The target is the putative DNA-binding transcriptional regulator YafY from Actinomycetes.

Target sequence: MTSAASRDNHLTVRRVERQQHLIERLHASADRVTVGTLAHDFGVSERTIARDIERLRLSGVPVDVAPGRGGGAVIVRRADIPPIAFDLREIAALISSLTALGPTASESATSAMRKLTTALTGA

Starting binder sequence: SNEVAIIIQADTPEGQELIKALVGLAKEAYIFLEKKAKKDPGNKEINEILEILEQIHNALDSYELQ

Structure prediction before any mutation:
């Protein structure tokens, strides 16, 4: 049965796409959005939304969550836009991923690598 | 809590250009490596890279929407 195999192969892609849309949905709202509302909007369980929000928070997305009835999630706008810092592990992952792409890398990906390498060498 | 390797100033045109470039790289690499991970599911190195790319993508994407 091809649908079961296809479903398994797409689980990670579906999660990433939903998380991207969740960021967009929260950015579009000036006010908190309840987990129940998000679950309804995305056609998933509240537990799935809660896991998504936690993954976003762990990734550094500034989602503020108020617990309890009437709570929910909002993306916090900062007075100043803080700089983004990457540690060596994150840089190594980016470099390794570009190496794996090799000749299949787009012009944009190759340009990104040049910019990253320049930043790392202080040039 | 590792040491910082690079700092990107997100409130400058140059920083935003780098952010956009890195978002594209992370997305392109994730799609490619996910296919490799399915063909080699026991490869912990590929899966570790995928997790880091997801975290990087989510973080950078939140800055690009500004």
């Amino acid at each position: 049965m091809t649908s079961a195999a296809s479903r398994d192969n797409h689980l990670t892609v579906r999660r990433v796409e939903r998380q991207q849309h969740l960021i967009e949905r929260l950015h579009a709202s000036a006010d908190r959005v309840t987990v129940g509302t998000l679950a309804h909007d995305f056609g998933v369980s509240e537990r799935t939304i809660a896991r998504d929000i936690e993954r976003l928070r762990l990734s550094g997305v500034p989602v503020d969550v108020a617990p309890g009835r009437g709570g929910g999630a909002v993306i916090v706008r900062r007075a100043d836009i803080p700089p983004i810092a990457f540690d060596l592990r994150e840089i190594a992952a980016l470099i390794s991923s570009l190496t794996a792409l090799g000749p299949t890398a787009s012009e944009s990906a190759t340009s990104a690598m040049r910019k990253l390498t320049t930043a790392l060498t202080g040039a | 809590s590792n040491e910082v390797a690079i700092i990107i100033q997100a409130d400058t045109p140059e920083g935003q250009e780098l952010i956009k470039a890195l978002v594209g790289l992370a997305k392109e690499a994730y799609i490619f490596l996910e296919k490799k991970a399915k063909k080699d599911p026991g490869n912990k190195e590929i899966n570790e890279i995928l997790e880091i790319l997801e975290q990087i993508h989510n973080a950078l994407d939140s800055y690009e929407l500004q």

All structures and outcomes here come from computation, not from laboratory measurement.

Problem: In the binder's second helix, Leu60 rests against target Phe86. What does p.Leu60Trp do?

Solution: Predicted affinity is far lower than for the starting design, which remains the running best. The candidate cannot be placed reliably on the target, perhaps because the bulky indole does not fit where leucine did.

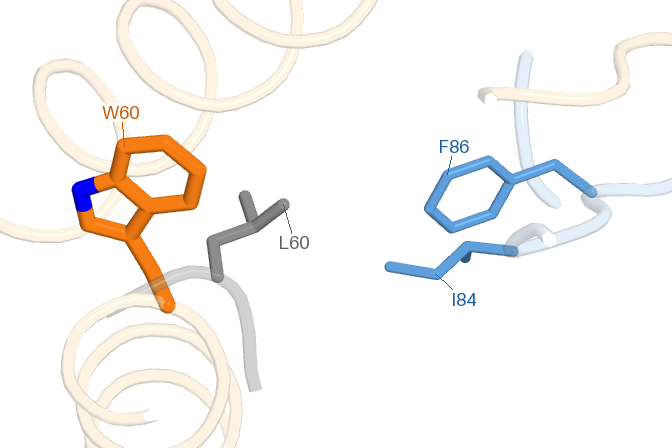
The p.Leu60Trp substitution, with the old side chain gray, the new one orange, and target Ile84 and Phe86 blue. Dashes in these pictures mark polar contacts in a single prediction; the text goes by what most predictions agree on, which may be fewer bonds.

Problem: What if p.Leu60Glu replaces the same leucine beside target Phe86?

Solution: This too is predicted to weaken binding greatly, and no dependable bound arrangement emerges. Burying a charge against a nonpolar surface is probably costly, so Leu60 stays.

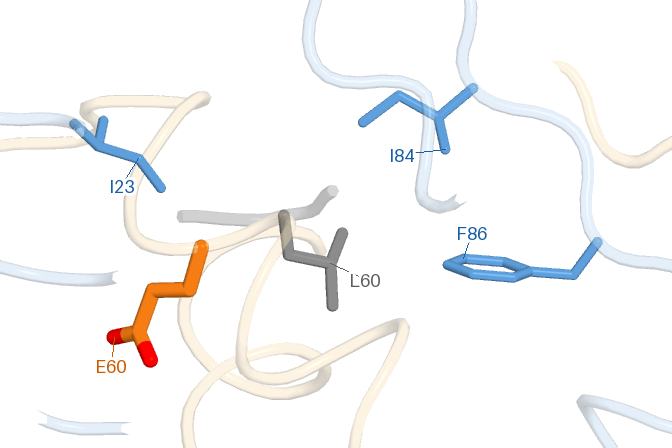
The p.Leu60Glu candidate laid onto the earlier pose, near target Ile23, Ile84 and Phe86.

Problem: Phe32, in the binder's first helix, touches target Ala100 and Leu101. How does p.Phe32Asn fare?

Solution: Predicted affinity decreases, and the binder's placement becomes uncertain. A small polar amide likely cannot cover this hydrophobic patch as the ring does. Phe32 is kept.

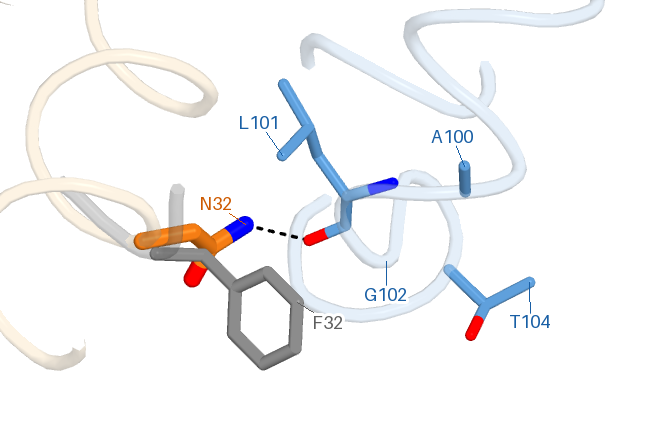
The p.Phe32Asn substitution beside target Ala100, Leu101, Gly102 and Thr104.

Problem: Ile6, on the binder's strand, forms a backbone hydrogen bond with target Phe86 and contacts Phe86, Ile91 and Ala119. What follows from p.Ile6Leu?

Solution: Predicted affinity increases sharply, making this the running best. Leu6 keeps the backbone bond and touches target Ile91, Ala119 and now Leu120. Branching farther from the backbone may suit this pocket, although contacts also shift elsewhere, including a new salt bridge from binder Glu34 to target Arg14.

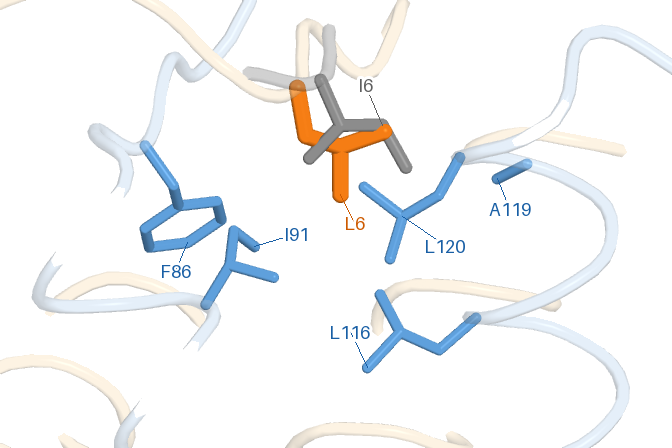
The p.Ile6Leu substitution among target Phe86, Ile91, Leu116, Ala119 and Leu120.

Problem: In the binder's second helix, Ile56 meets target Phe86, Glu90 and Leu94, while Ala59 only grazes target Ser59, Val61 and Ile84. What does p.Ile56Leu/p.Ala59Leu do?

Solution: The pair is predicted to strengthen binding and is carried forward. Leu56 keeps the same partners, and Leu59 lies against target Gly60. The larger residue at binder position 59 may fill spare room, but this candidate alone cannot separate the two substitutions.

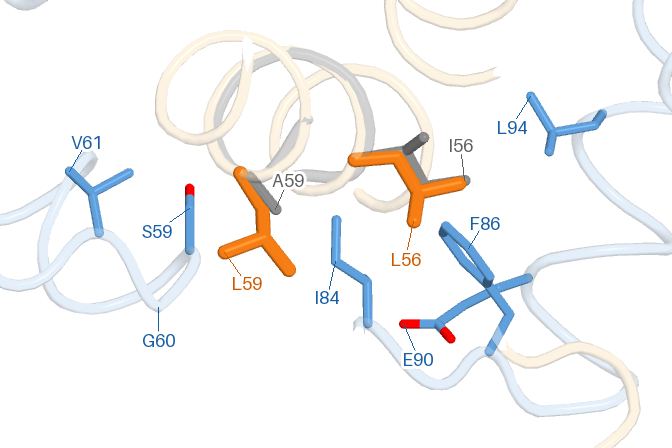
The p.Ile56Leu/p.Ala59Leu pair with target Ser59, Gly60, Phe86, Glu90 and Leu94.

Problem: Glu17, in the binder's first helix, lies against target Lys115. How does p.Glu17Leu compare?

Solution: Predicted affinity is much lower, so Glu17 stays. Leucine makes no lasting contact with the target. Glutamate probably offers a useful attraction to the lysine, even though the running best shows no salt bridge there.

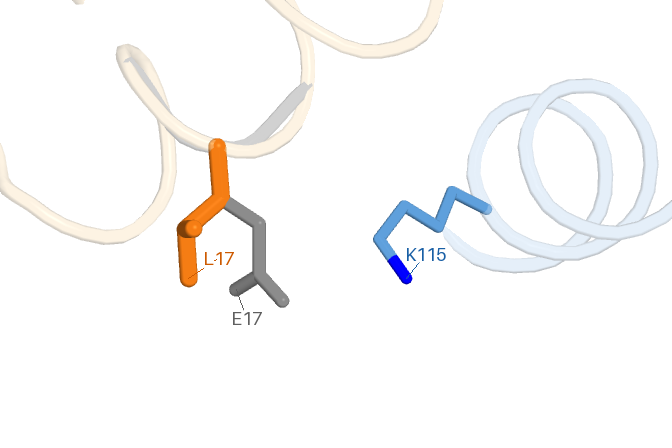
The p.Glu17Leu substitution beside target Lys115.

Problem: Asp61, in the binder's second helix, touches target Ile23 and sits near the similarly charged target Glu24. What happens with p.Asp61Leu?

Solution: Predicted affinity is higher, and the candidate becomes the running best. Leu61 contacts target Gln20 and Ile23, while binder Leu65 gains target Glu24 and His27. Relief of charge repulsion and added nonpolar contact probably both contribute.

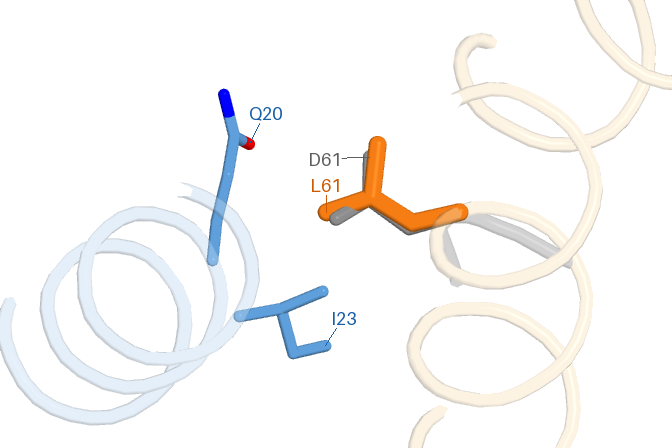
The p.Asp61Leu substitution next to target Gln20 and Ile23.

Problem: Leu22, in the binder's first helix, contacts target Leu116. Does p.Leu22Val change anything?

Solution: Predicted affinity is about the same, and Leu22 is retained. Valine touches target Leu94 instead, while binder Leu18 picks up target Leu116. The packing seems able to adjust to a smaller hydrophobic residue.

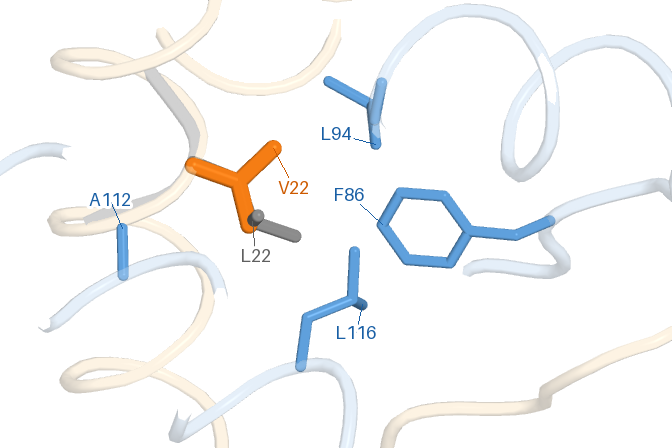
The p.Leu22Val substitution among target Phe86, Leu94, Ala112 and Leu116.

Problem: Tyr63, late in the binder's second helix, covers target Ile81, Pro82 and Ile84. What is the effect of p.Tyr63Phe?

Solution: There is little change in predicted affinity, so Tyr63 stays. Phenylalanine meets the same residues, suggesting that the ring matters more than its hydroxyl.

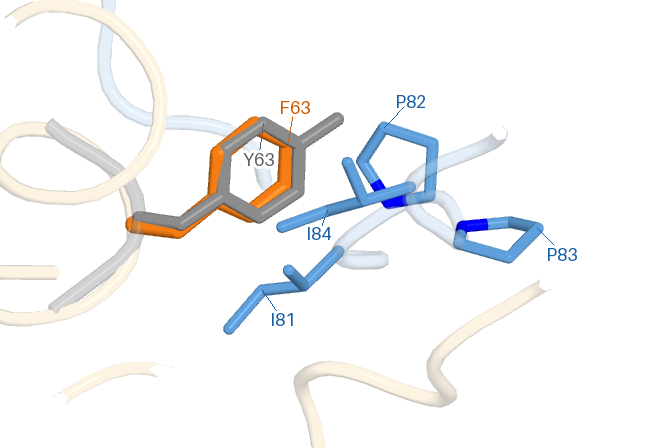
The p.Tyr63Phe substitution with target Ile81, Pro82, Pro83 and Ile84.

Problem: Gln55, in the binder's second helix, leans on target Ser59. How does p.Gln55His fare?

Solution: Predicted affinity holds steady, and the running best stands. Histidine keeps that contact and adds a hydrogen bond to the serine. The new bond may only repay the cost of displacing water from the polar groups.

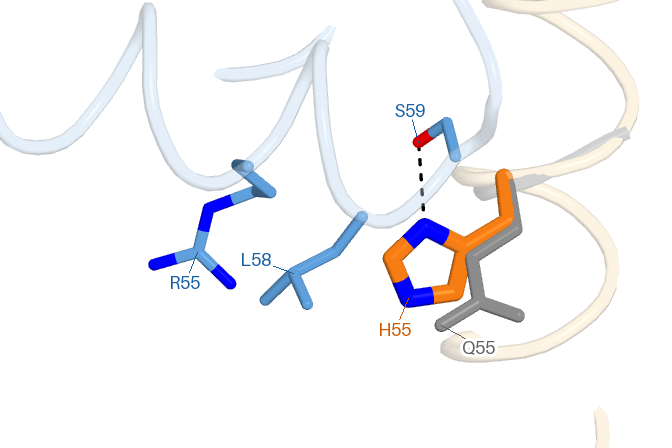
The p.Gln55His substitution near target Arg55, Leu58 and Ser59.

Problem: Binder Leu56 contacts target Phe86, Glu90 and Leu94. What happens when p.Leu56Ile restores the starting residue?

Solution: Predicted affinity is essentially unchanged, as are the contacts, and Leu56 remains. Either isomer appears to fit, which points to p.Ala59Leu as the likelier source of the earlier pair's gain.

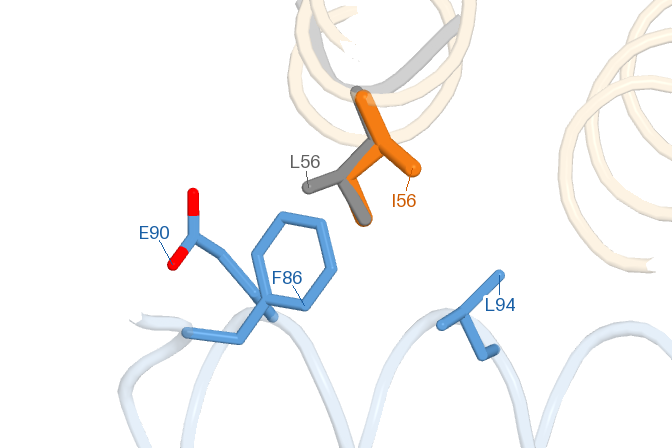
The p.Leu56Ile substitution against target Phe86, Glu90 and Leu94.

Problem: Leu25, in the binder's first helix, touches target Ala109 and Ala112. What does p.Leu25Phe do?

Solution: It is predicted to strengthen binding and joins the running best. The ring reaches target Leu94, Ser97, Leu98, Leu101, Ala109 and Met113. It likely fills a mostly hydrophobic hollow between target helices that leucine occupied only in part.

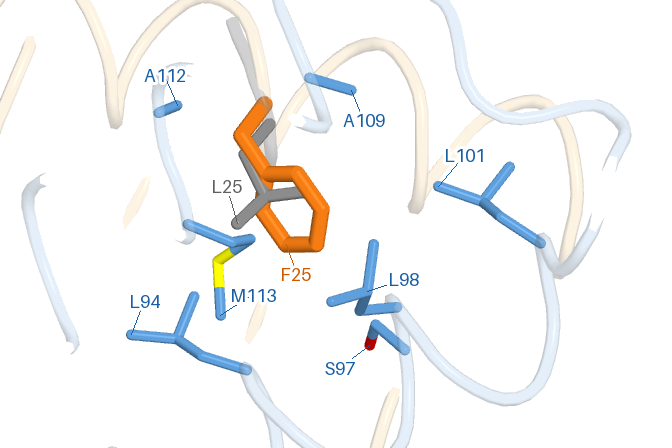
The p.Leu25Phe substitution among target Leu94, Ser97, Leu98, Leu101, Ala109 and Met113.

Problem: On the binder's strand, Leu6 contacts target Phe86, Ile91, Ala119 and Leu120, and Ile7 contacts target Pro83 and Ala85. What comes of p.Leu6Phe/p.Ile7Arg?

Solution: Predicted affinity stays about level, and neither substitution is kept. Phe6 preserves the backbone bond and its neighbours while adding target Leu116, whereas Arg7 scarcely reaches the target strand. A gain may offset a loss, or both substitutions may be neutral.

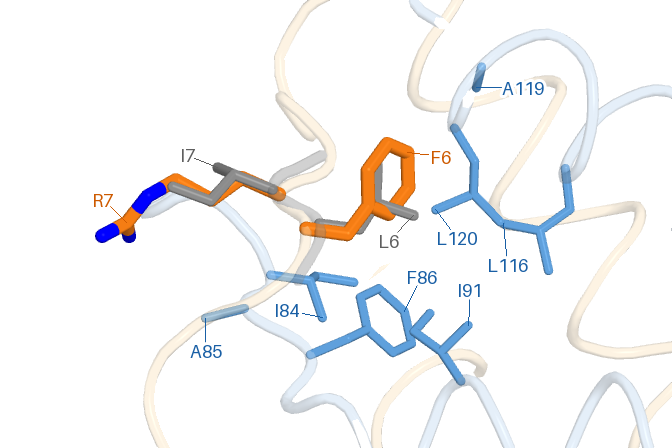
The p.Leu6Phe/p.Ile7Arg pair with target Ala85, Phe86, Ile91, Leu116, Ala119 and Leu120.

Problem: Tyr30, in the binder's first helix, sits against target Val16. How does p.Tyr30Lys compare?

Solution: The substitution is predicted to weaken binding, so Tyr30 stays. Lysine still touches the valine but brings a positive charge near target Arg15, making repulsion a plausible cause.

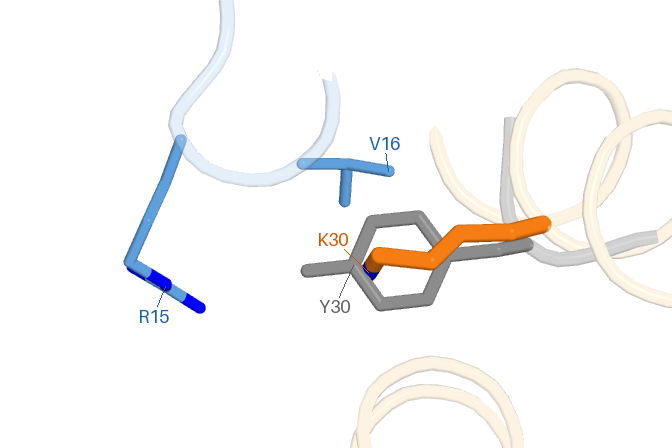
The p.Tyr30Lys substitution beside target Arg15 and Val16.

Problem: Binder Phe25 spans the hollow that includes target Leu94, Leu101 and Met113. What is the effect of p.Phe25Val?

Solution: Predicted affinity decreases, and Phe25 is retained. Valine touches target Leu98, Ala109 and Ala112 but misses the rest of the pocket. Like leucine, it is probably too small to fill the space.

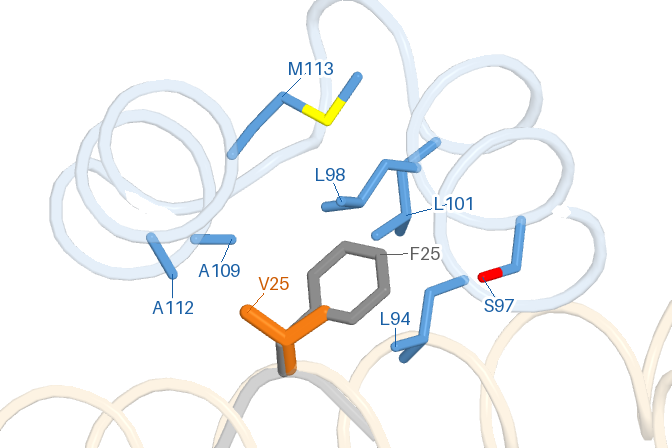
The p.Phe25Val substitution among target Leu94, Leu98, Leu101, Ala109, Ala112 and Met113.

Problem: Binder Glu17 touches target Lys115, and Leu53, in the binder's second helix, touches target Ser97. What does p.Glu17Lys/p.Leu53Phe do?

Solution: Predicted affinity is far lower, and the pair is dropped. Lys17 has no stable target contact, while Phe53 still meets target Ser97. Losing the acid is a likely cause, consistent with p.Glu17Leu, but crowding by the new ring cannot be excluded.

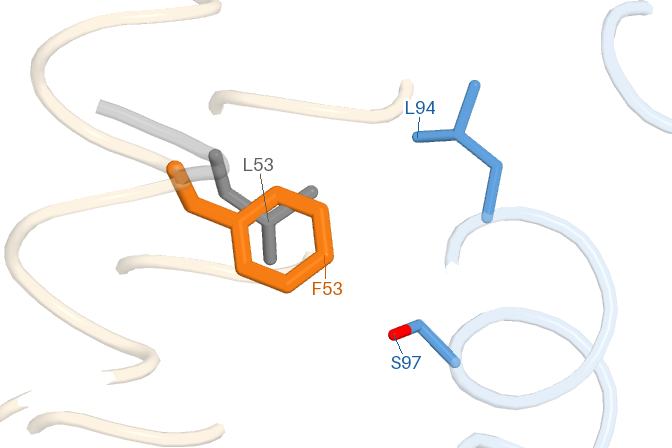
The p.Leu53Phe substitution near target Leu94 and Ser97.

The best design overall carries p.Ile6Leu/p.Leu25Phe/p.Ile56Leu/p.Ala59Leu/p.Asp61Leu. Its predicted affinity is far higher than that of the starting design, and its interface is modelled with confidence.

Final binder sequence: SNEVALIIQADTPEGQELIKALVGFAKEAYIFLEKKAKKDPGNKEINEILEILEQLHNLLLSYELQ

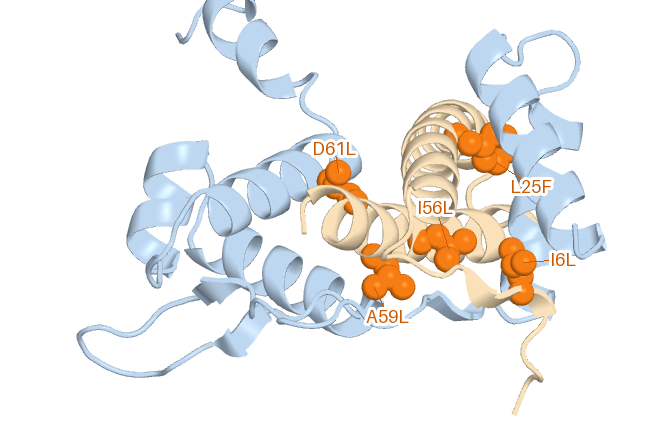
The whole final complex, with the target pale blue, the binder pale orange, and side chains that differ from the start as orange spheres.

The predictions favor a binder whose strand pairs with the backbone of target Ile84 and Phe86 while two helices supply well-fitted hydrophobic side chains. On the binder, that means leucine over isoleucine at position 6, aromatic rings at 25 and 32, and leucine at 60, 61 and probably 59. They also favor glutamate at binder position 17, facing target Lys115, and tyrosine over lysine at 30. Binder positions 22, 55, 56 and 63 tolerate the modest changes tried.

The computed results argue against tryptophan or glutamate at binder position 60, smaller side chains at 25, a small polar residue at 32, and loss of the acid at 17. They also disfavor like charges across the interface, whether a positive residue near target Arg15 or a negative one near target Glu24.